Designing an antibody Fv against a GCN5-related N-acetyltransferase

A surface that mixes charged, polar and oily side chains poses an awkward problem: a binder has to cover the oily parts while giving the polar groups something in return for the water they lose. The site considered here, on a GCN5-related N-acetyltransferase from Bacillota, is such a surface. Every structure and outcome below comes from computation, and none from measurement.

Target: MGTKNLSKIEIALEHSLFIVSLWDHDKLIGFGRIIGDEGITYVVSDIMVDPDYQRNGLGKVIMREIDSYLNKNTDEYAYVLLIANKPADRLYSQFGFDYVTPNSCGMKRKQNKV

Starting Fv: VH: QVQLQESGPGLVKPSETLSLTCTVSGFEDDDSEWHWVRQAPGKGLEWLGVILFLGLAFYNTPFTSRLTISVDTSKNQFSLKLSSVTAADTAVYYCARADDDDDTHWGQGTLVTVSS VL: EIVLTQSPDFQSVTPKEKVTITCRASQSVYANLHWYQQKPDQSPKLLIKHAKDLQSGIPSRFSGSGSGTDFTLTINSLEAEDAATYYCQQDYSIPFTFGQGTKLEIK

Predicted structure:
Amino acid sequence: MGTKNLSKIEIALEHSLFIVSLWDHDKLIGFGRIIGDEGITYVVSDIMVDPDYQRNGLGKVIMREIDSYLNKNTDEYAYVLLIANKPADRLYSQFGFDYVTPNSCGMKRKQNKV
Amino acid sequence: QVQLQESGPGLVKPSETLSLTCTVSGFEDDDSEWHWVRQAPGKGLEWLGVILFLGLAFYNTPFTSRLTISVDTSKNQFSLKLSSVTAADTAVYYCARADDDDDTHWGQGTLVTVSS
Amino acid sequence: EIVLTQSPDFQSVTPKEKVTITCRASQSVYANLHWYQQKPDQSPKLLIKHAKDLQSGIPSRFSGSGSGTDFTLTINSLEAEDAATYYCQQDYSIPFTFGQGTKLEIK
């Protein structure tokens, strides 16, 4: 998830449309979520697997849950997107995600230091 | 170089538990899906279930109450137990290894006959 | 559950001719559709992964196409050793499923 304020994390979880978490006893080993407006725009975000548990198929488990939610809750006109860190783009393509280039591109706002 | 070999009893009585083991050799990576598939005589392939190296398993719907797939990482083995068998469970049983980046490897298959 | 329906169930074919086998999924599987060959008394052998990706060691006369719900396996010039049963398989959604199979024989 990168560096985040704990109170902002609680708000983010509360406002997520859908959350997937994988646990090994008390240890969170996998995570993913969907945010959006439930009508038009959805963002798949924070897909992650604990480094010690990577390369064990858990990314597909998370994405199947994400995909199931999208199939049940979106229509053909929904705008569903994500930013893929390579090489995770291969995983996402198995669930119908495709590159928007060259017709469009992703842009990230550089935030000011406080 | 990955090799899979099914082993277990070839004959099982009705109502008993069918138990098979798949022994894996030549693999050097834990990033794999381990499947059981069966084929009744003269019929098509039927997927039974999959287990990930950590023990997370998923089963085909008709088998959820009678099928258990498990893994023993210390022996490089994964196993199938199918309880309450009938003649309809007579089939060749295959184990298979799938990998995202690699070919899929299959065992030779073992015929299990359910008969009184 | 995603049902895969193959066509034809059976085909008797002259060597050197082009063979086409289709697989239709009951709902989209994107490109998560794979083709297997199974000869009598042998284990299945993966030919094509992800609809179009020819596997190492498989002759170039085999090719795959399609996405979503409609998929095709093509053998451009049939050889005698291609007599086998062919299955499509999806791993998009659990439970994973196979098509019913297409048996090819040599005339």

Residues are numbered sequentially along each chain, not by an antibody scheme. Each design is made from, and compared with, the best so far, called the template. The first template is the starting Fv, which cannot be placed reliably on the target.

1. With the original contacts unknown, do heavy-chain F53->Y and light-chain Y30->L make the Fv stick better in the model? No, they make predicted binding worse. The design has no dependable pose either, so neither the added hydroxyl nor the lost ring can be singled out.

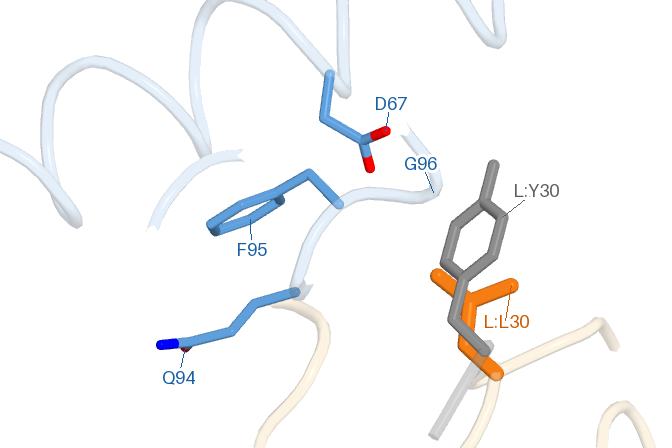
Light-chain Y30->L is shown with the old side chain in gray, the new one in orange, and target D67, Q94, F95 and G96 in blue. Each close-up shows one of several predicted models, with close polar atoms joined by dashes; the text goes by what most predictions agree on, which may be fewer bonds.

2. What does light-chain Y92->R, at a tyrosine with no established partners, do to binding? It weakens predicted binding. An aromatic ring gives way to a flexible, positive side chain, but the placement is too uncertain to show why that matters.

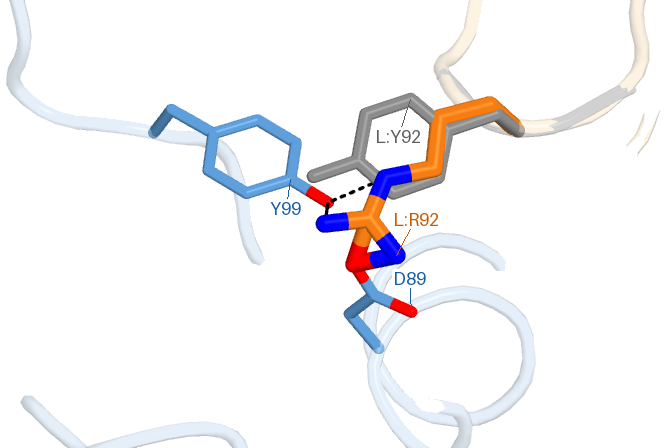
Light-chain Y92->R is shown with target D89 and Y99, with the old binder laid onto the new pose.

3. Does the design with heavy-chain E33->W and L52->S, where the old contacts are also unknown, retain, exceed or fall short of the template's computed binding? It falls short. One position trades charge for bulk and the other becomes small and polar, with no trustworthy structure to explain the result.

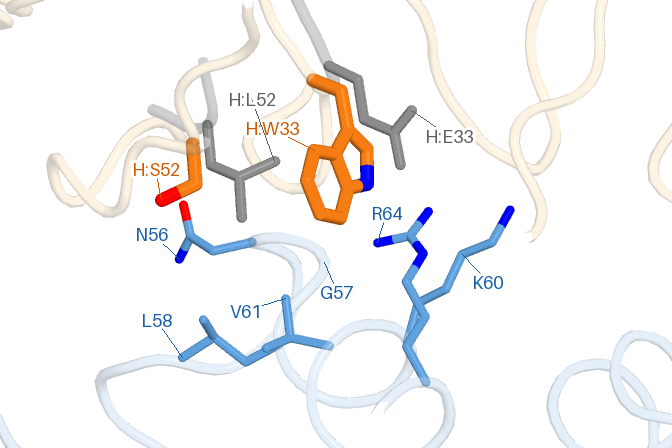
Heavy-chain E33->W and L52->S are shown with target N56, G57, L58, K60, V61 and R64.

4. Is the design with only heavy-chain E33->N a stronger binder? No, it is predicted to be weaker. Glutamate's charge or reach may be useful in this template, though neither version docks clearly enough to identify a partner.

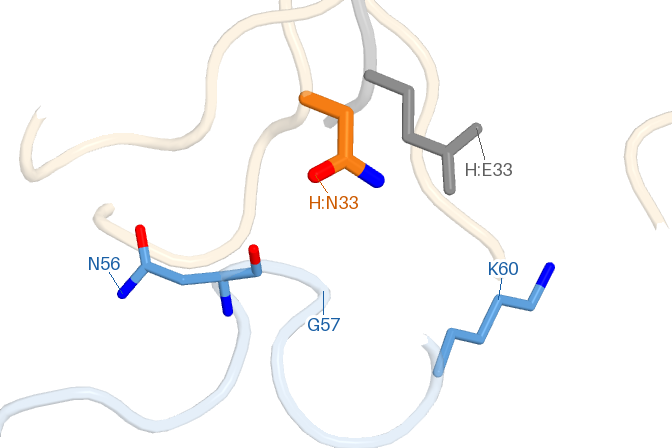
Heavy-chain E33->N is shown with target N56, G57 and K60.

5. Put plainly, do heavy-chain D101->Q and light-chain I94->W, at positions with no assigned contacts, help or harm? They harm predicted binding. The complex remains unresolved, and the cost could come from the lost charge, the added bulk or both.

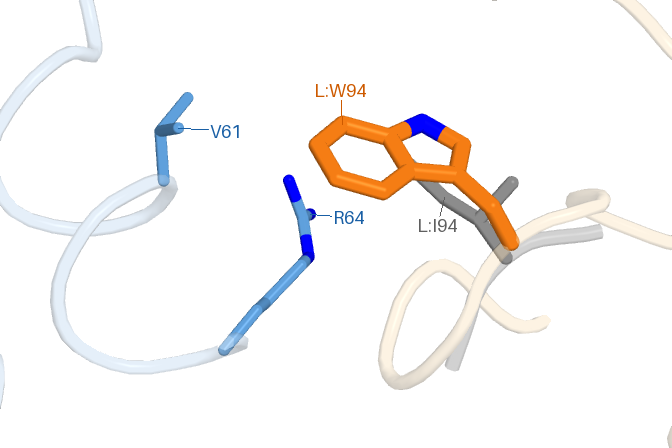
Light-chain I94->W is shown with target V61 and R64.

6. What is the outcome of light-chain N32->D, which turns an amide of unknown role into an acid? A reduction in computed binding. The shape hardly changes, which suggests that charge or hydrogen bond donation matters, but there is no reliable pose to confirm it.

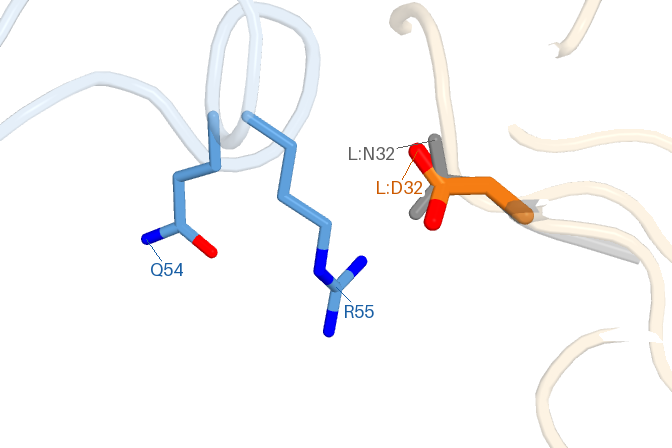
Light-chain N32->D is shown with target Q54 and R55, with the old binder laid onto the new pose.

7. Does light-chain Y30->M, replacing a ring whose partners are still uncertain, make the Fv stick better? No, modelled binding gets worse. A flexible chain may be a poor substitute for tyrosine here, though no contacts can be read with confidence. The starting Fv remains the template.

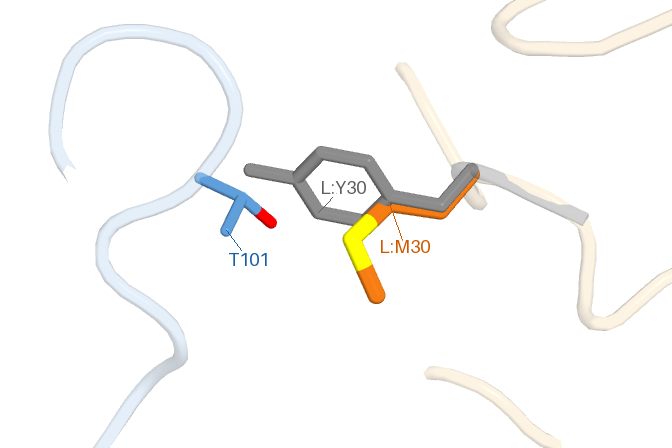
Light-chain Y30->M is shown with target T101, with the old binder laid onto the new pose.

8. What do heavy-chain L52->Y and L54->P, at CDR-H2 leucines with no known contacts, do to binding? They greatly strengthen predicted binding, and this design becomes the template. The Fv now takes a well-defined position. Heavy-chain Y52 lies against target G57 and V61 and hydrogen bonds to target R64, while heavy-chain P54 rests on target D24, I29 and Y53. Tyrosine plausibly suits a nonpolar patch with a polar edge, and proline may stiffen the loop, but the credit belongs to the pair.

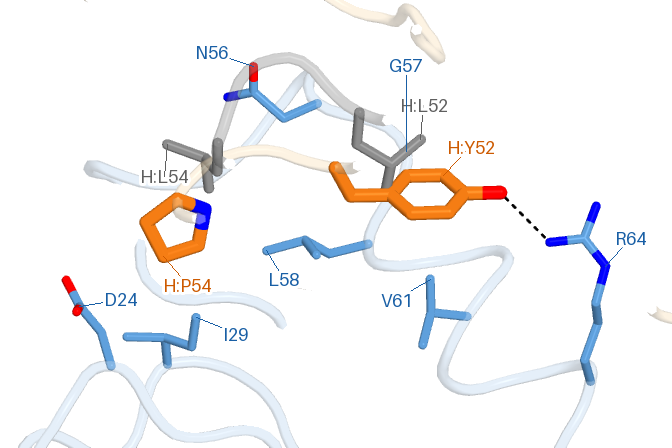
Heavy-chain L52->Y and L54->P are shown with target D24, I29, N56, G57, L58, V61 and R64.

9. Heavy-chain Y52 meets target G57, V61 and R64, and heavy-chain F53 leans on target Y53 and N56. With heavy-chain Y52->G and F53->W, does the design match, exceed or fall short of the template? It falls far short in predicted binding, and the defined pose disappears. Glycine removes both ring and hydroxyl, a likely cause, although the larger tryptophan could also disrupt the fit.

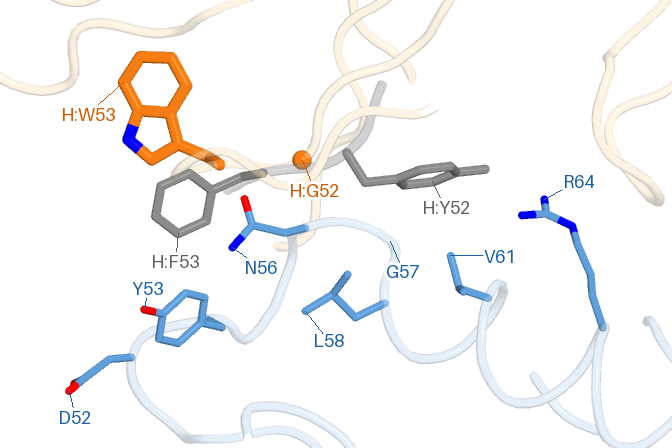
Heavy-chain Y52->G and F53->W are shown with target D52, Y53, N56, G57, L58, V61 and R64.

10. Heavy-chain D30 only grazes target R55 and N56, and light-chain D91 hydrogen bonds through its backbone to target R64. Is the design with heavy-chain D30->S and light-chain D91->N a stronger binder? Yes, it is predicted to be stronger, and both mutations are carried forward. The serine just brushes target R55, and the asparagine keeps the backbone bond. In CDR-H3, heavy-chain D102 takes over the salt bridge to target K60 from heavy-chain D100, which now bonds to that lysine through its backbone and lets go of target Q94. Removing acids that formed no salt bridges may let these very acidic loops settle better, but neither mutation is tested alone.

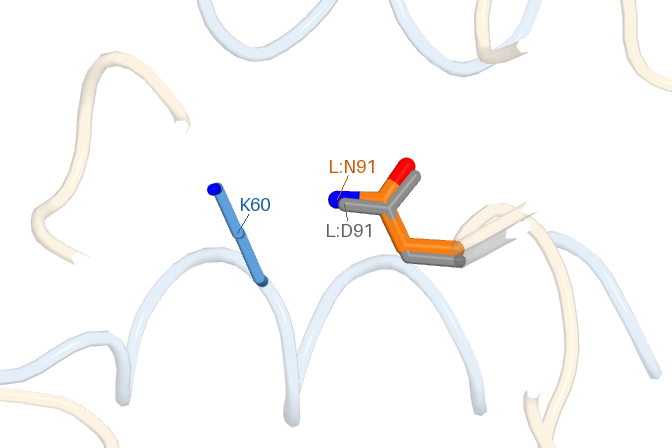
Light-chain D91->N is shown with target K60.

11. Heavy-chain S30 scarcely reaches target R55, while light-chain Y30 covers target F95 and G96. Do heavy-chain S30->D and light-chain Y30->F help or harm? They harm predicted binding severely. The phenylalanine covers the same residues, and the restored aspartate grazes target N56. Elsewhere, heavy-chain F53 shifts from target Y53 and N56 to D24, I29 and L58, and heavy-chain E33 loses its salt bridge to target K60. The local contacts do not explain so large a drop, which may reflect this wider rearrangement.

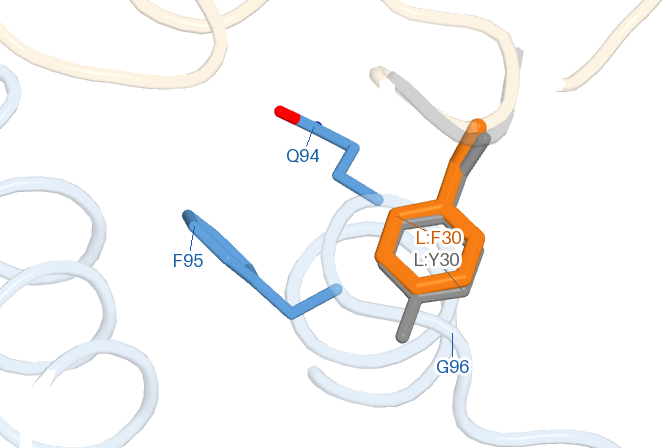
Light-chain Y30->F is shown with target Q94, F95 and G96.

12. Light-chain Y30 sits on target F95 and G96. Light-chain Y92 presses against target D67 and F95, hydrogen bonds to D67 and N71, and holds target R64 through its backbone. What is the outcome of light-chain Y30->W with Y92->R? A reduction in modelled binding. The tryptophan keeps the old packing and also reaches target D67, but the arginine makes only a salt bridge to D67. Heavy-chain E33 switches its salt bridge from target K60 to R64. The new charge pair probably cannot repay everything light-chain Y92 supplied, though the tryptophan may share the blame.

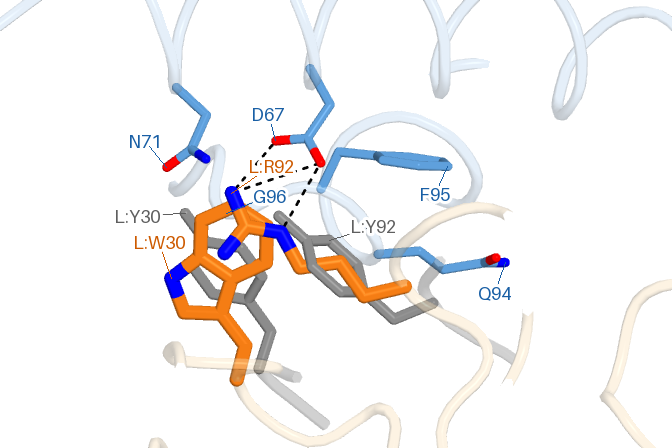
Light-chain Y30->W and Y92->R are shown with target D67, N71, Q94, F95 and G96.

13. Heavy-chain P54 rests on target D24, I29 and Y53, and light-chain Y92 engages target R64, D67, N71 and F95. Do heavy-chain P54->H and light-chain Y92->Q make the Fv stick better? No, they make predicted binding much worse. The histidine touches only target Y53. The glutamine still bonds to target D67 and meets F95, but loses N71 and R64. Among other shifts, light-chain I94 comes off target R64 and light-chain Y30 picks up target D67. Loosening both chains' hold at once may account for the size of the loss.

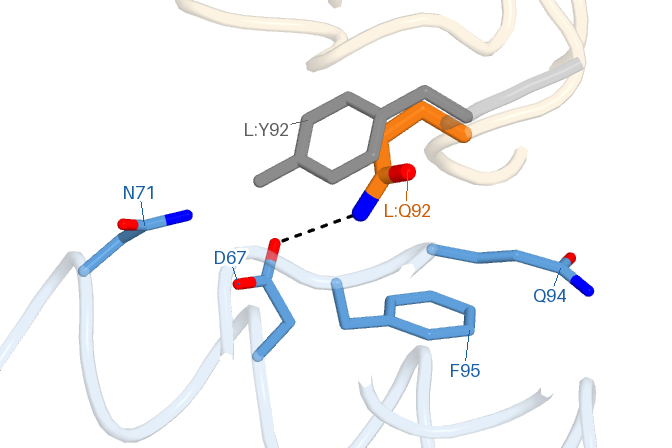
Light-chain Y92->Q is shown with target D67, N71, Q94 and F95.

14. What does heavy-chain F53->T, which removes the ring lying against target Y53 and N56, do to binding? It weakens computed binding. The threonine makes only glancing contact with target I29 and Y53, and neighbouring heavy-chain P54 loses its packing. A small polar side chain seems unable to fill this partly hydrophobic spot.

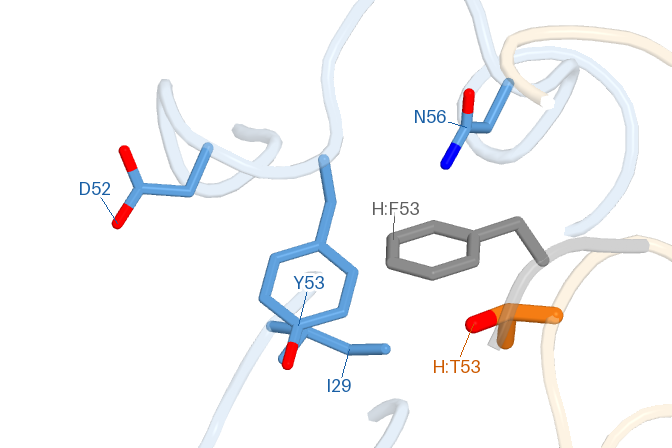
Heavy-chain F53->T is shown with target I29, D52, Y53 and N56.

15. Heavy-chain S32, in CDR-H1, makes only faint contact with target N56. Does the design with heavy-chain S32->G retain, exceed or fall short of the template's predicted binding? It exceeds it and becomes the new template. The glycine backbone hydrogen bonds to the backbone of target R55 and also to target N56. Losing the side chain probably lets the loop come closer, or bend in a way serine resists. The gain comes even though heavy-chain E33 loses its salt bridge to target K60.

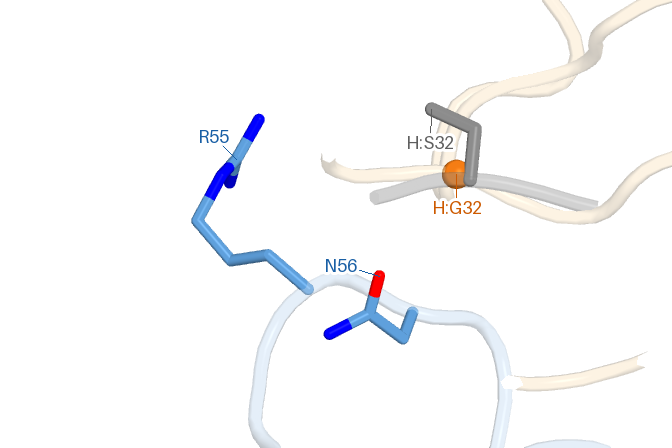
Heavy-chain S32->G is shown with target R55 and N56.

16. Heavy-chain F53 still lies against target Y53 and N56, so is the heavy-chain F53->V design a stronger binder? No, it is predicted to bind about as well, and the template stays. The valine nestles against target N56 and L58, while heavy-chain E33 meets target G57 and regains its bridge to K60. Heavy-chain P54 loses its packing, as it does with threonine, so that loss need not be costly in itself. Valine is about the size of threonine, which suggests that nonpolar character matters more than a ring, although the two are tried on different templates.

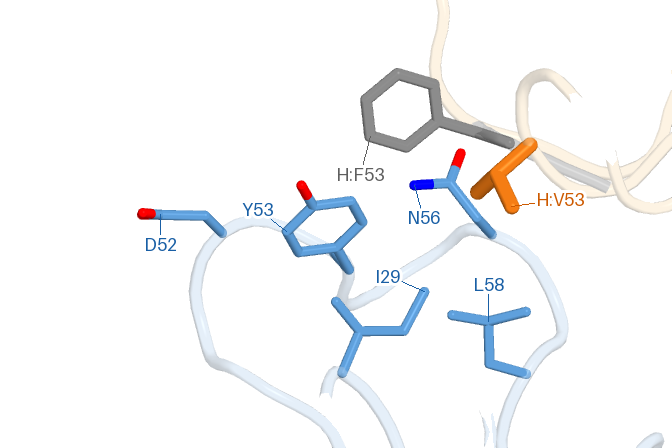
Heavy-chain F53->V is shown with target I29, D52, Y53, N56 and L58.

17. Does light-chain I94->Y, at a CDR-L3 residue resting against target R64, help or harm? Neither, really, in the prediction, and isoleucine stays. The tyrosine keeps the packing and adds a hydrogen bond to that arginine. The bond may do little more than replace one with water.

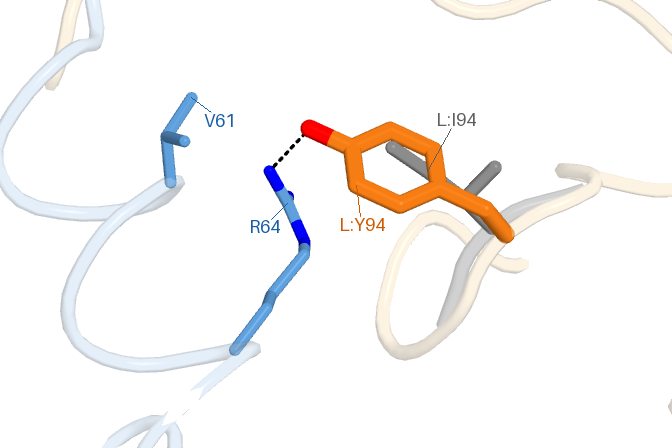
Light-chain I94->Y is shown with target V61 and R64.

18. Heavy-chain F53 contacts target Y53 and N56, and light-chain Y92 contacts target R64, D67, N71 and F95. What is the outcome of heavy-chain F53->V with light-chain Y92->R? A reduction in predicted binding. The valine again meets target N56 and L58, and heavy-chain P54 again lifts away. The arginine keeps the backbone bond to target R64 and forms a salt bridge with D67, but gives up the bond to N71 and the ring's packing. Since valine alone is neutral on this template, the arginine is the likely cause.

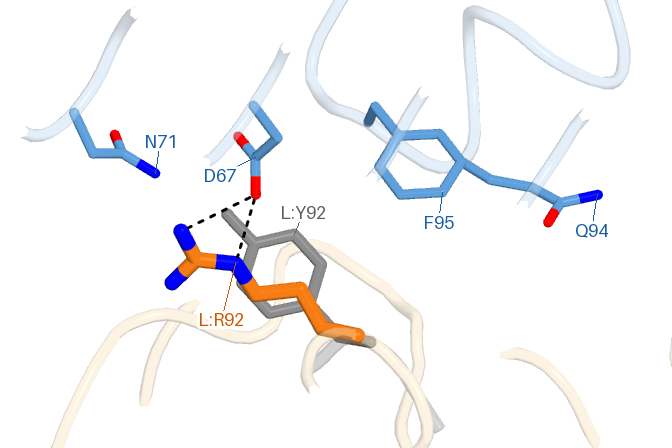
Light-chain Y92->R is shown with target D67, N71, Q94 and F95.

The best overall is design 15, which carries heavy-chain D30->S, S32->G, L52->Y and L54->P with light-chain D91->N. Its interface is modelled with confidence, and its predicted binding is far better than that of the starting Fv.

Final Fv: VH: QVQLQESGPGLVKPSETLSLTCTVSGFEDSDGEWHWVRQAPGKGLEWLGVIYFPGLAFYNTPFTSRLTISVDTSKNQFSLKLSSVTAADTAVYYCARADDDDDTHWGQGTLVTVSS VL: EIVLTQSPDFQSVTPKEKVTITCRASQSVYANLHWYQQKPDQSPKLLIKHAKDLQSGIPSRFSGSGSGTDFTLTINSLEAEDAATYYCQQNYSIPFTFGQGTKLEIK

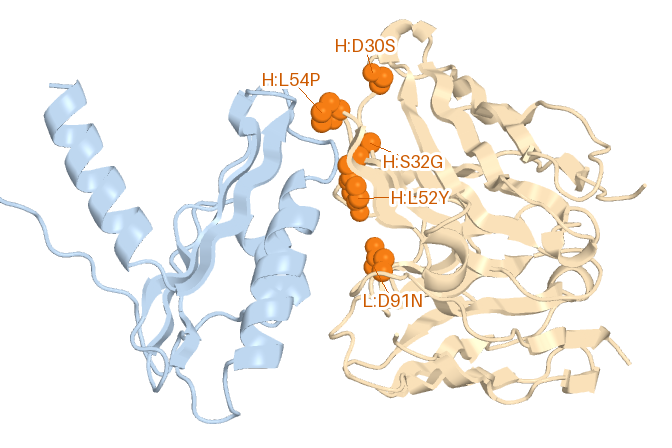
The whole final complex is shown with the target in pale blue, the binder in pale orange, and the side chains that differ from the start as orange spheres.

On the heavy chain, the predictions favor tyrosine at 52, covering target G57 and V61 and bonding to R64, together with proline at 54. Between them, position 53 appears to need a nonpolar side chain such as phenylalanine or valine. Glycine at heavy-chain 32 lets the backbone pair with the target loop at R55 and N56, while heavy-chain D100 and D102 engage target K60. Neutral residues at heavy-chain 30 and light-chain 91 are favored as a pair, despite the target's nearby arginines.

On the light chain, the predictions favor tyrosine at 92, where it combines packing and hydrogen bonding around target D67, N71 and F95. They also favor tyrosine at 30, over target F95 and G96, although most replacements there come with a second mutation. Isoleucine and tyrosine serve about equally at light-chain 94, against target R64. The predictions argue against trading light-chain Y92 for a salt bridge or placing a small polar residue at heavy-chain 53 and, on the evidence of paired mutations, against shrinking heavy-chain 52.